# Shaping a minibinder against a dioxygenase surface

An exposed β-strand poses two chemical problems for a binder. Its backbone needs hydrogen-bond partners that can replace water, and the side chains around it need a surface of complementary shape and polarity. The target here, an alpha-ketoglutarate-dependent dioxygenase from an unclassified Dolichocephalovirinae virus, offered such a strand, flanked by loops and a helix. All structures and outcomes below were computed, and none was measured in the laboratory.

Target sequence: MRADTNDAPIAYFPGFLDDGDALTFQHALRHDITWRPAEGYSVGMDHGEQFPSSAVISLLRSRLQHQTGQNLEACRPVRLHTGADAMGYQADDSISDNDRPTLMVFLGEPRPITLRTRGGINETEVMLDHGALLVLQAGAERSHEYAFWEADSLEESIVLIFKGIKA

Starting 71-residue minibinder: MSKKPKAVKVLVPEEIERYGYGGAEQLGEYPTEDKPYQVDVEYEDGDDTWYEVAFFPTFKEAFDYSQEKLA

This is the structural model for those sequences.
């Protein structure tokens, strides 16, 4: 694991997708998602299992549900076009069930995710690799915030953020 | 003890070939054909880092174990 990962209740699954599948999915998502600007990055829309905006997202949600036993809600696609893009600390204010994990599928240029306790000063950094799955434990977003700071890269990263819900 | 893991890393068979055996080498334990999914539970106390490792036949069992350790 990367240095400085204390207080970060995470499980990291490098190679969750093989490199070829991950590249194919990245290319498809770049074109299939209607990306809208946010503050320093782009976001896509996914209206959940019944009305997916992307075949890739539907496939990954189904695979994740099968492989993890989690019941997953809508995906939040995030696109960092280059290392100059950044997403400041996020917390999910709409969580209806904080006993379920957050699952992130990472595609593209490797990039650190920074985690901290809400309002705290202790930061943990994890390097996310192409095709990896990161799992934040249940309640992590309520007790922790996460960010993607600027990086020294010209390449894109896409993060698919799924939230677990009660069955 | 009340010491919580710093992190958990789950290695799929293909990634073991790429990334090596991680904490398993420290303990002299390795995945098998019947249990190819390796879970490394990393602990840190000051300058000391050590691992617990476990092996599972399926991704789901490895995932469930990782969640239990981090709970």

In the starting model, the binder's first strand paired with the target's, binder V8 and V10 making backbone hydrogen bonds to target I10 and Y12. The binder's third helix laid F59, F63 and L70 across the neighbouring surface. Each step altered the working design, the best found up to that point. Substitutions always refer to the binder.

## Step 1: S66I

Binder S66, in the third helix, only grazed target A11 and F13. With S66I applied, binding was predicted to go down, and the starting design was kept. The variant could not be placed reliably on the target. Isoleucine may have been too large for the space beside the paired strands.

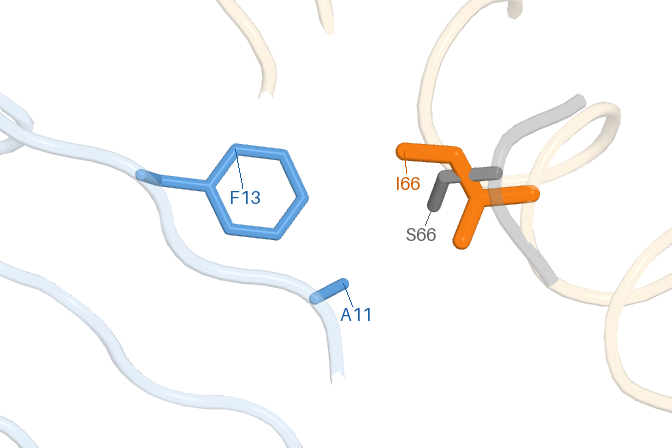
S66I beside target A11 and F13, with the old side chain gray, the new one orange and target residues blue. Each close-up shows one of several predicted models, with close polar atoms joined by dashes; the discussion ignores those that don't recur across predictions.

## Step 2: P13K, E44Q and F63Y

Binder P13, in a loop, and E44, in the second strand, had no lasting contact with the target. F63 rested against target F13, T68, Q70 and V135. The variant was predicted to bind more avidly and became the working design.

Y63 kept only F13 and T68, while target P14 exchanged its contact with binder E15 for one with binder L11. K13 and Q44 stayed clear of the target. These contacts did not explain the gain, and no single substitution could be credited.

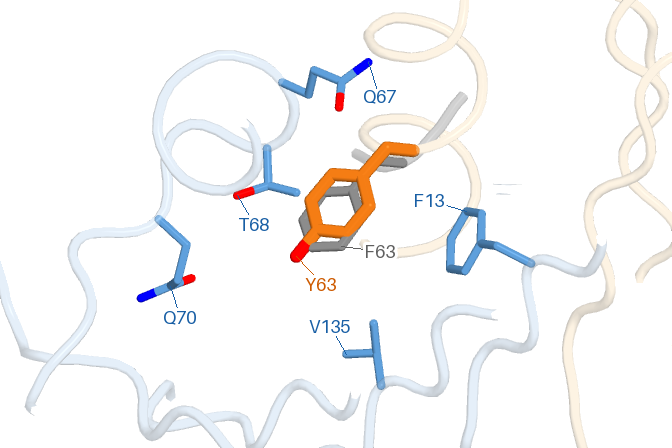
F63Y among target F13, Q67, T68, Q70 and V135.

## Step 3: Y63M

Binder Y63 lay against target F13 and T68. Of the working design and the Y63M variant, the better predicted binder was the working design, by a wide margin. No trustworthy complex emerged. Methionine is hydrophobic but flexible, and it probably could not replace the broad, rigid face of a ring.

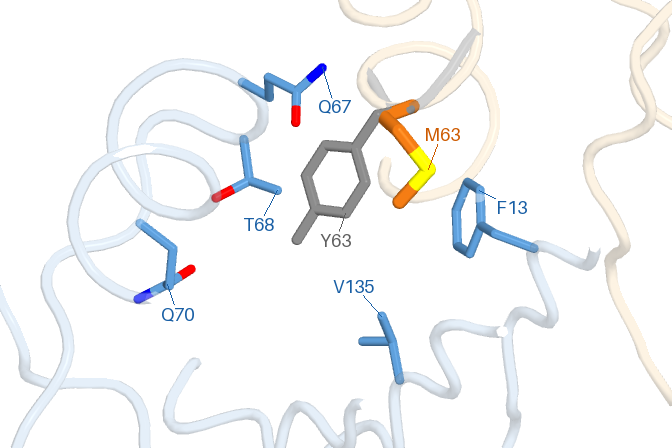
Y63M laid onto the earlier design's pose, with target F13, Q67, T68, Q70 and V135.

## Step 4: L11Y, D64N and S66L

Binder L11, in the first strand, touched target P14. In the third helix, D64 brushed target T68, and S66 brushed target A11 and F13. With all three replaced, predicted binding fell steeply, and the variant was discarded. Its position on the target was uncertain. Crowding at position 66 would fit step 1, although either other substitution could have contributed.

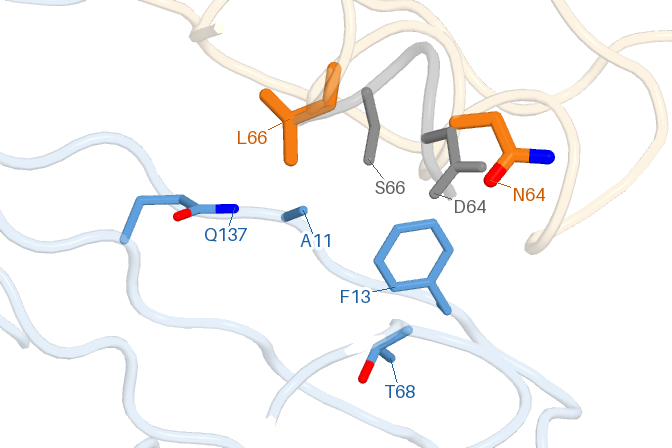
S66L and D64N near target A11, F13, T68 and Q137.

## Step 5: A7V and S66D

Binder A7, in the first strand, lightly touched target I10, while S66 still sat near target A11 and F13. The variant was expected to bind far less avidly and was rejected. Again there was no dependable binding geometry. Burying aspartate's charge against nonpolar side chains would be costly, but its effect was not separated from that of A7V.

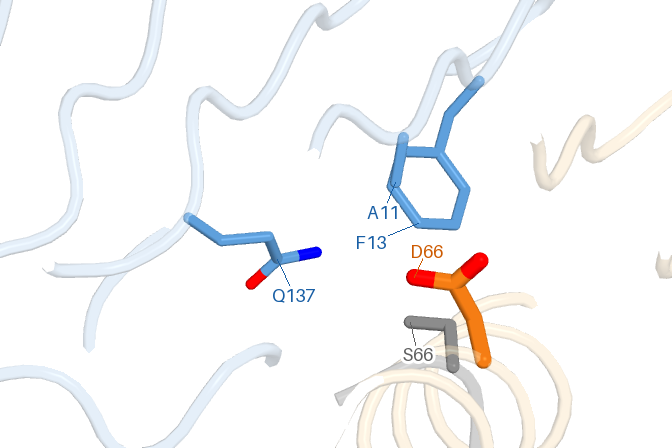
S66D beside target A11, F13 and Q137.

## Step 6: K6H and L70F

Binder K6, early in the first strand, skimmed target P9 and I10. L70, at the end of the third helix, met target P9, A11 and Q137. Of the two designs, the working design was the better predicted binder and was retained.

H6 hydrogen-bonded to target D7, and F70 touched target P9 and I10 but not A11 or Q137. Binder K9 also lost target P14. The ring may have fitted leucine's place poorly, though K6H confounded the comparison.

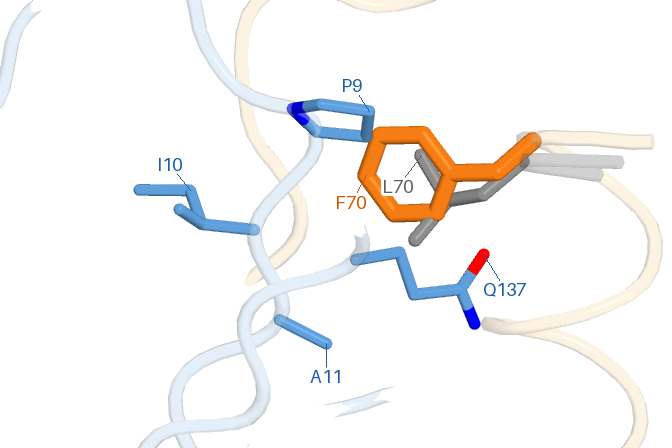
L70F with target P9, I10, A11 and Q137.

## Step 7: E15R

Binder E15, in the first helix, lay against target G15. With E15R applied, predicted binding stayed about flat, so glutamate was kept.

R15 found no regular partner, and the binder shifted. Its V10 gained a backbone hydrogen bond to target I10 and a contact with A11 but left F13, while its V8 lost the bond to target Y12. Gains and losses along the strand may have roughly cancelled.

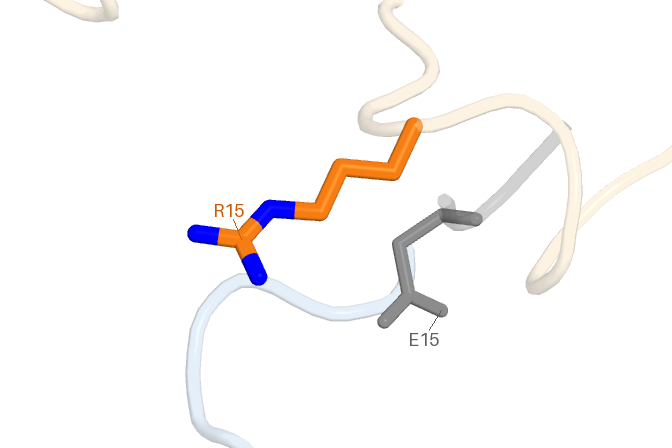
E15R, with the old binder laid onto the new pose and no target residue near enough to draw.

## Step 8: L70Q

Binder L70 was in contact with target P9, A11 and Q137. The L70Q variant was predicted to bind less avidly and was set aside.

The glutamine touched target P9 and I10 and hydrogen-bonded to target Q137 and the I10 backbone. Binder V8, however, lost its own backbone bond to I10. An amide must shed water to make such bonds, and the return was probably too small to replace leucine's hydrophobic contact.

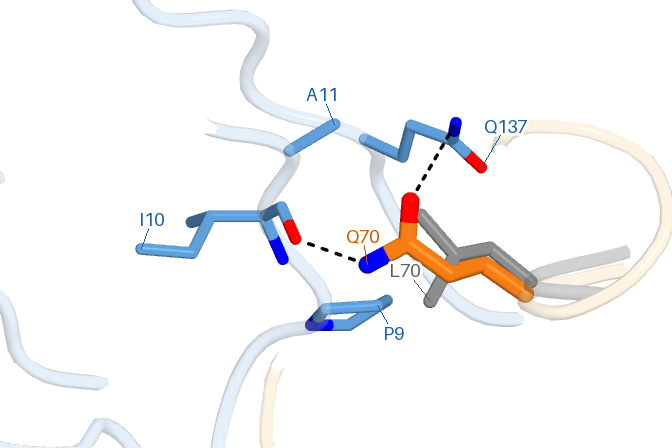
L70Q with target P9, I10, A11 and Q137.

## Step 9: K6A and L70F

Binder K6 still skimmed target P9 and I10, and L70 still met target P9, A11 and Q137. The comparison predicted that the working design was the better binder, so it stood.

A6 brushed target N6 and A8, while F70 reached target P9, I10 and Q137. Two setbacks now shared L70F, which cast suspicion on the ring, but both had also removed K6.

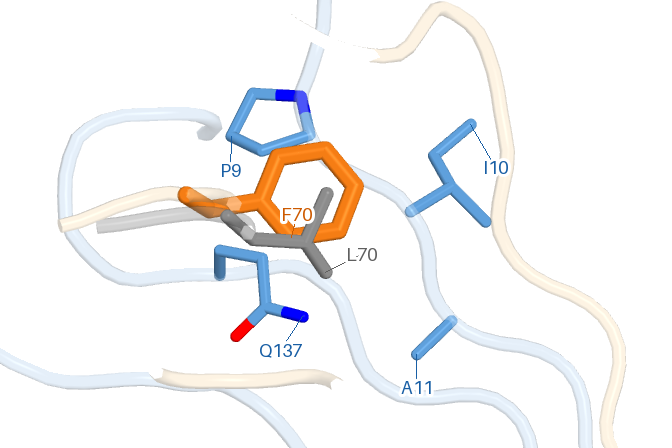
L70F against target P9, I10, A11 and Q137.

## Step 10: V8I and S66T

Binder V8 touched target A11 and made backbone hydrogen bonds to target I10 and Y12. S66 only grazed target A11 and F13. With both substitutions applied, predicted binding went up, and the pair was carried forward.

I8 kept A11 and the bond to Y12, though not the bond to I10, and T66 settled against A11. Binder Y63 gained target V135, while L70 left A11. Each substitution added one carbon, so together they plausibly filled the space around the small target alanine without crowding it.

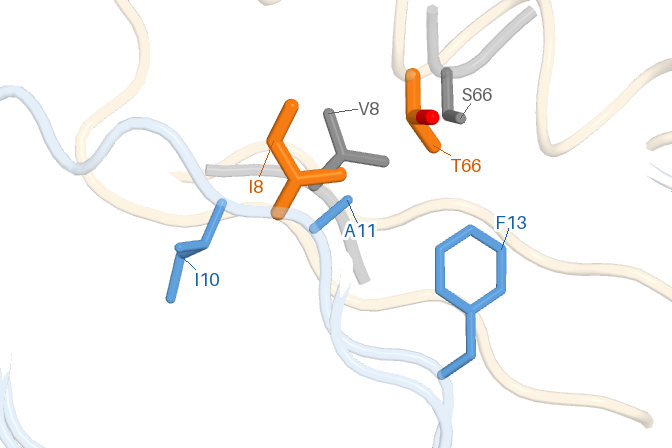
V8I and S66T around target I10, A11 and F13.

## Step 11: T32S and Y63F

Binder T32 lay in a loop, without regular target contact. Y63 now touched target F13, T68 and V135 and hydrogen-bonded to target Q70. The variant was expected to bind more avidly and became the working design.

F63 rested against target T68, Q70 and V135, and S32 made no lasting contact. The hydroxyl thus appeared dispensable. Because exchanges in both directions had accompanied gains, each alongside other substitutions, neither ring was shown to be superior.

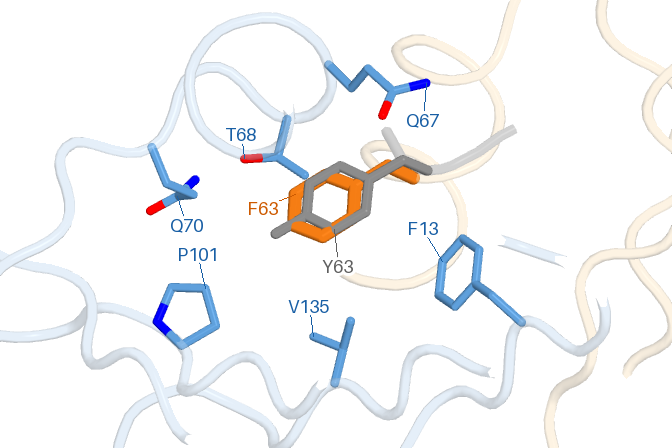
Y63F among target F13, Q67, T68, Q70, P101 and V135.

## Step 12: F59W

Binder F59, in the third helix, nestled against target F13, F16 and Q67. Of the working design and the F59W variant, the former was by far the better predicted binder and was kept.

W59 retained those partners and added target T68 and L133. Yet binder K60 lost target T68, and binder F63 lost target Q70. The larger indole probably disturbed the seating of the helix, so its extra contacts brought no net benefit.

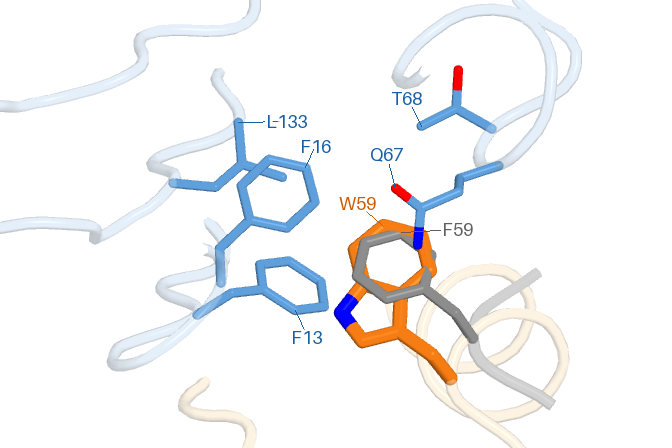
F59W with target F13, F16, Q67, T68 and L133.

## Step 13: K6L and K9H

In the binder's first strand, K6 now brushed target N6 and A8, and K9 brushed target Y12. With both replaced, predicted binding dropped sharply, and the lysines were retained.

L6 touched target N6 and formed a backbone hydrogen bond with A8, while H9 lay against Y12. Binder K4 lost target D7, and F63 lost target Q70. The contacts did not readily explain so large a fall, although removing two positive charges near the acidic D7 may have mattered.

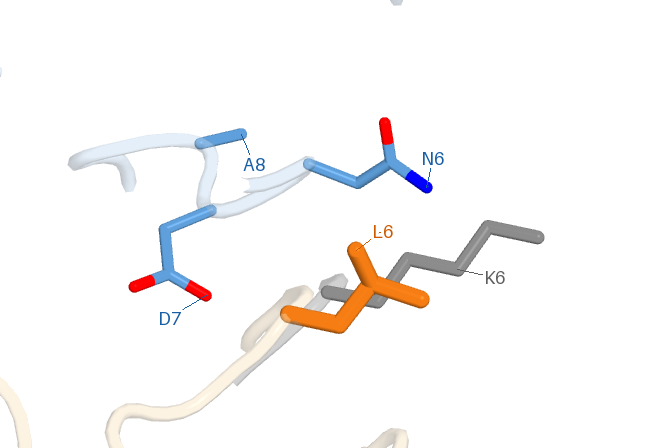
K6L near target N6, D7 and A8.

## Step 14: I8V and T66S

Binder I8 and T66 both touched target A11, and I8 made a backbone hydrogen bond to target Y12. This variant, which reversed step 10, was predicted to bind much less avidly and was dropped.

V8 regained the backbone bond to target I10, and L70 regained target A11, but S66 made only glancing contact and binder K4 lost target D7. The result supported the inference that a snug fit around A11 outweighed the additional hydrogen bond.

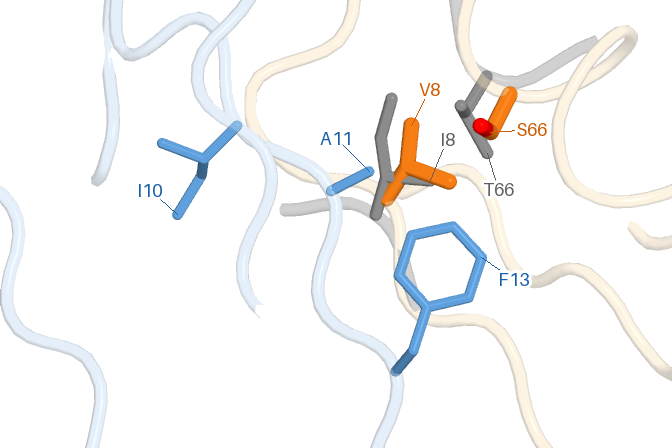
I8V and T66S around target I10, A11 and F13.

## Step 15: F63L, T66V and L70Q

Along the binder's third helix, F63 touched target T68, Q70 and V135, and T66 touched target A11. L70 met target P9, I10 and Q137, with a backbone hydrogen bond to the last. Of the two designs, the working design was predicted to bind far better and remained in place.

The variant had no reliable placement. Losing the ring at 63 and the leucine at 70 echoed earlier setbacks, so little could be concluded about valine at 66.

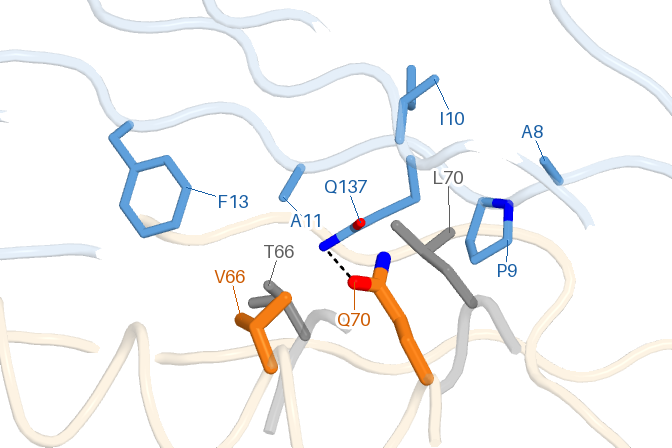
L70Q and T66V with target A8, P9, I10, A11, F13 and Q137.

## Step 16: E15Y and F63A

Binder E15 lay against target P14 and G15, and F63 against target T68, Q70 and V135. With this pair applied, predicted binding went down steeply, and the variant was rejected. No convincing complex was obtained. Alanine would leave the ring's place largely empty, a likely cause given step 3, although E15Y was not tested alone.

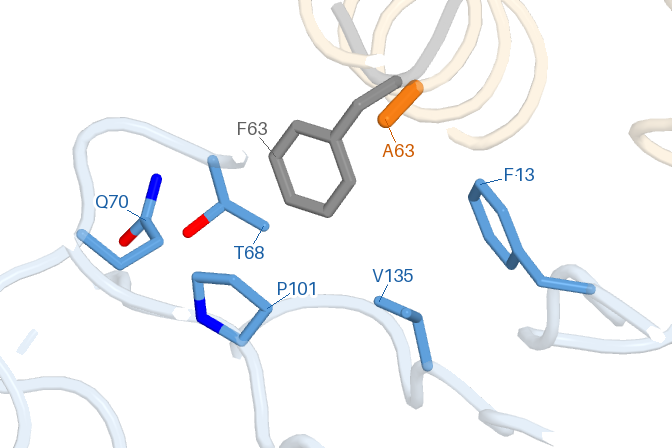
F63A laid onto the earlier design's pose, with target F13, T68, Q70, P101 and V135.

## Step 17: I8L and A71Q

Binder I8 touched target A11 and bonded to the Y12 backbone, while the terminal A71 grazed target Q137. The variant was expected to bind less avidly and was not adopted.

L8 kept both contacts and added the backbone bond to target I10. Binder Q71 remained marginal, and K4 lost target D7. Leucine lacks the β-branch that suits isoleucine to strands, which may have contributed.

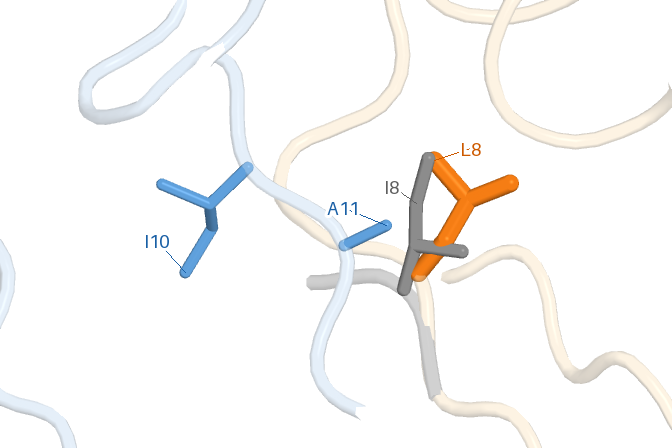
I8L beside target I10 and A11.

## Step 18: I8V and Y30F

Binder I8 again started against target A11 and bonded to Y12, whereas Y30, in a loop, had no lasting target contact. The working design was by far the better predicted binder of the two and was kept.

V8 preserved both interactions, F30 stayed clear, and binder L70 regained target A11. The contacts offered little explanation. Together with step 14, the loss suggested that isoleucine's extra carbon mattered, though Y30F could have affected the binder's fold.

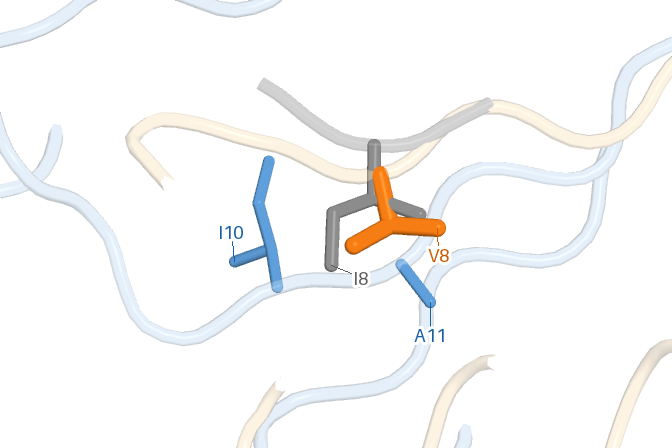
I8V beside target I10 and A11.

## Step 19: E25A

Binder E25, in the second helix, had no regular partner on the target. With E25A applied, predicted binding went up, and the substitution was carried forward.

A25 also stayed clear of the target, but binder R18 gained a salt bridge to target D129. Removing a negative charge may have freed the arginine or eased repulsion from the target's acidic residues.

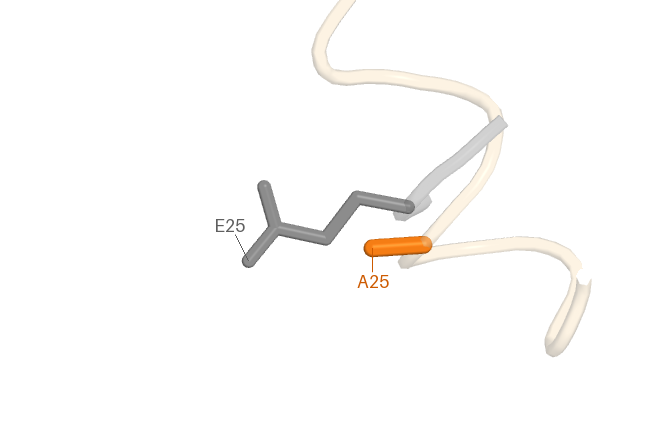
E25A, with no target residue near enough to draw.

## The resulting design

The best design overall came from step 19 and carried V8I, P13K, E25A, T32S, E44Q and S66T. Its modelled interface was confident, and it was predicted to bind far better than the starting design.

Final sequence: MSKKPKAIKVLVKEEIERYGYGGAAQLGEYPSEDKPYQVDVEYQDGDDTWYEVAFFPTFKEAFDYTQEKLA

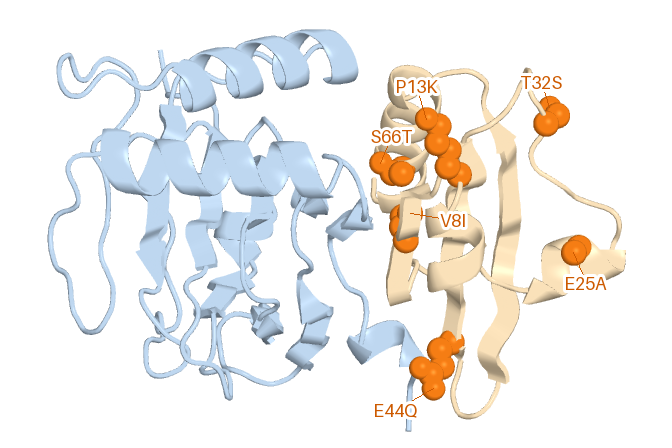
The final complex, with the target pale blue, the binder pale orange and side chains that differ from the start as orange spheres.

## What the target asks of a binder

The predictions favored a binder strand paired with target Y12 through the backbones of positions 8 and 10, with close nonpolar packing around target A11. Isoleucine at 8 and threonine at 66 served best as a pair. Variants with valine or leucine at 8, or with isoleucine, leucine or aspartate at 66, fared worse, although most carried other substitutions.

On the binder's third helix, the predictions favored phenylalanine at 59 against target F13, F16 and Q67, phenylalanine or tyrosine at 63 against target T68 and V135, and leucine at 70 against target P9, I10 and Q137. They argued against tryptophan at 59, loss of the ring at 63, and glutamine or probably phenylalanine at 70.

At the rim, the favored design kept its lysines at 6 and 9, had alanine in place of glutamate at 25, and presented R18 and Y19 to target D129. Throughout, extra bulk or an added hydrogen bond was no guarantee of better predicted binding.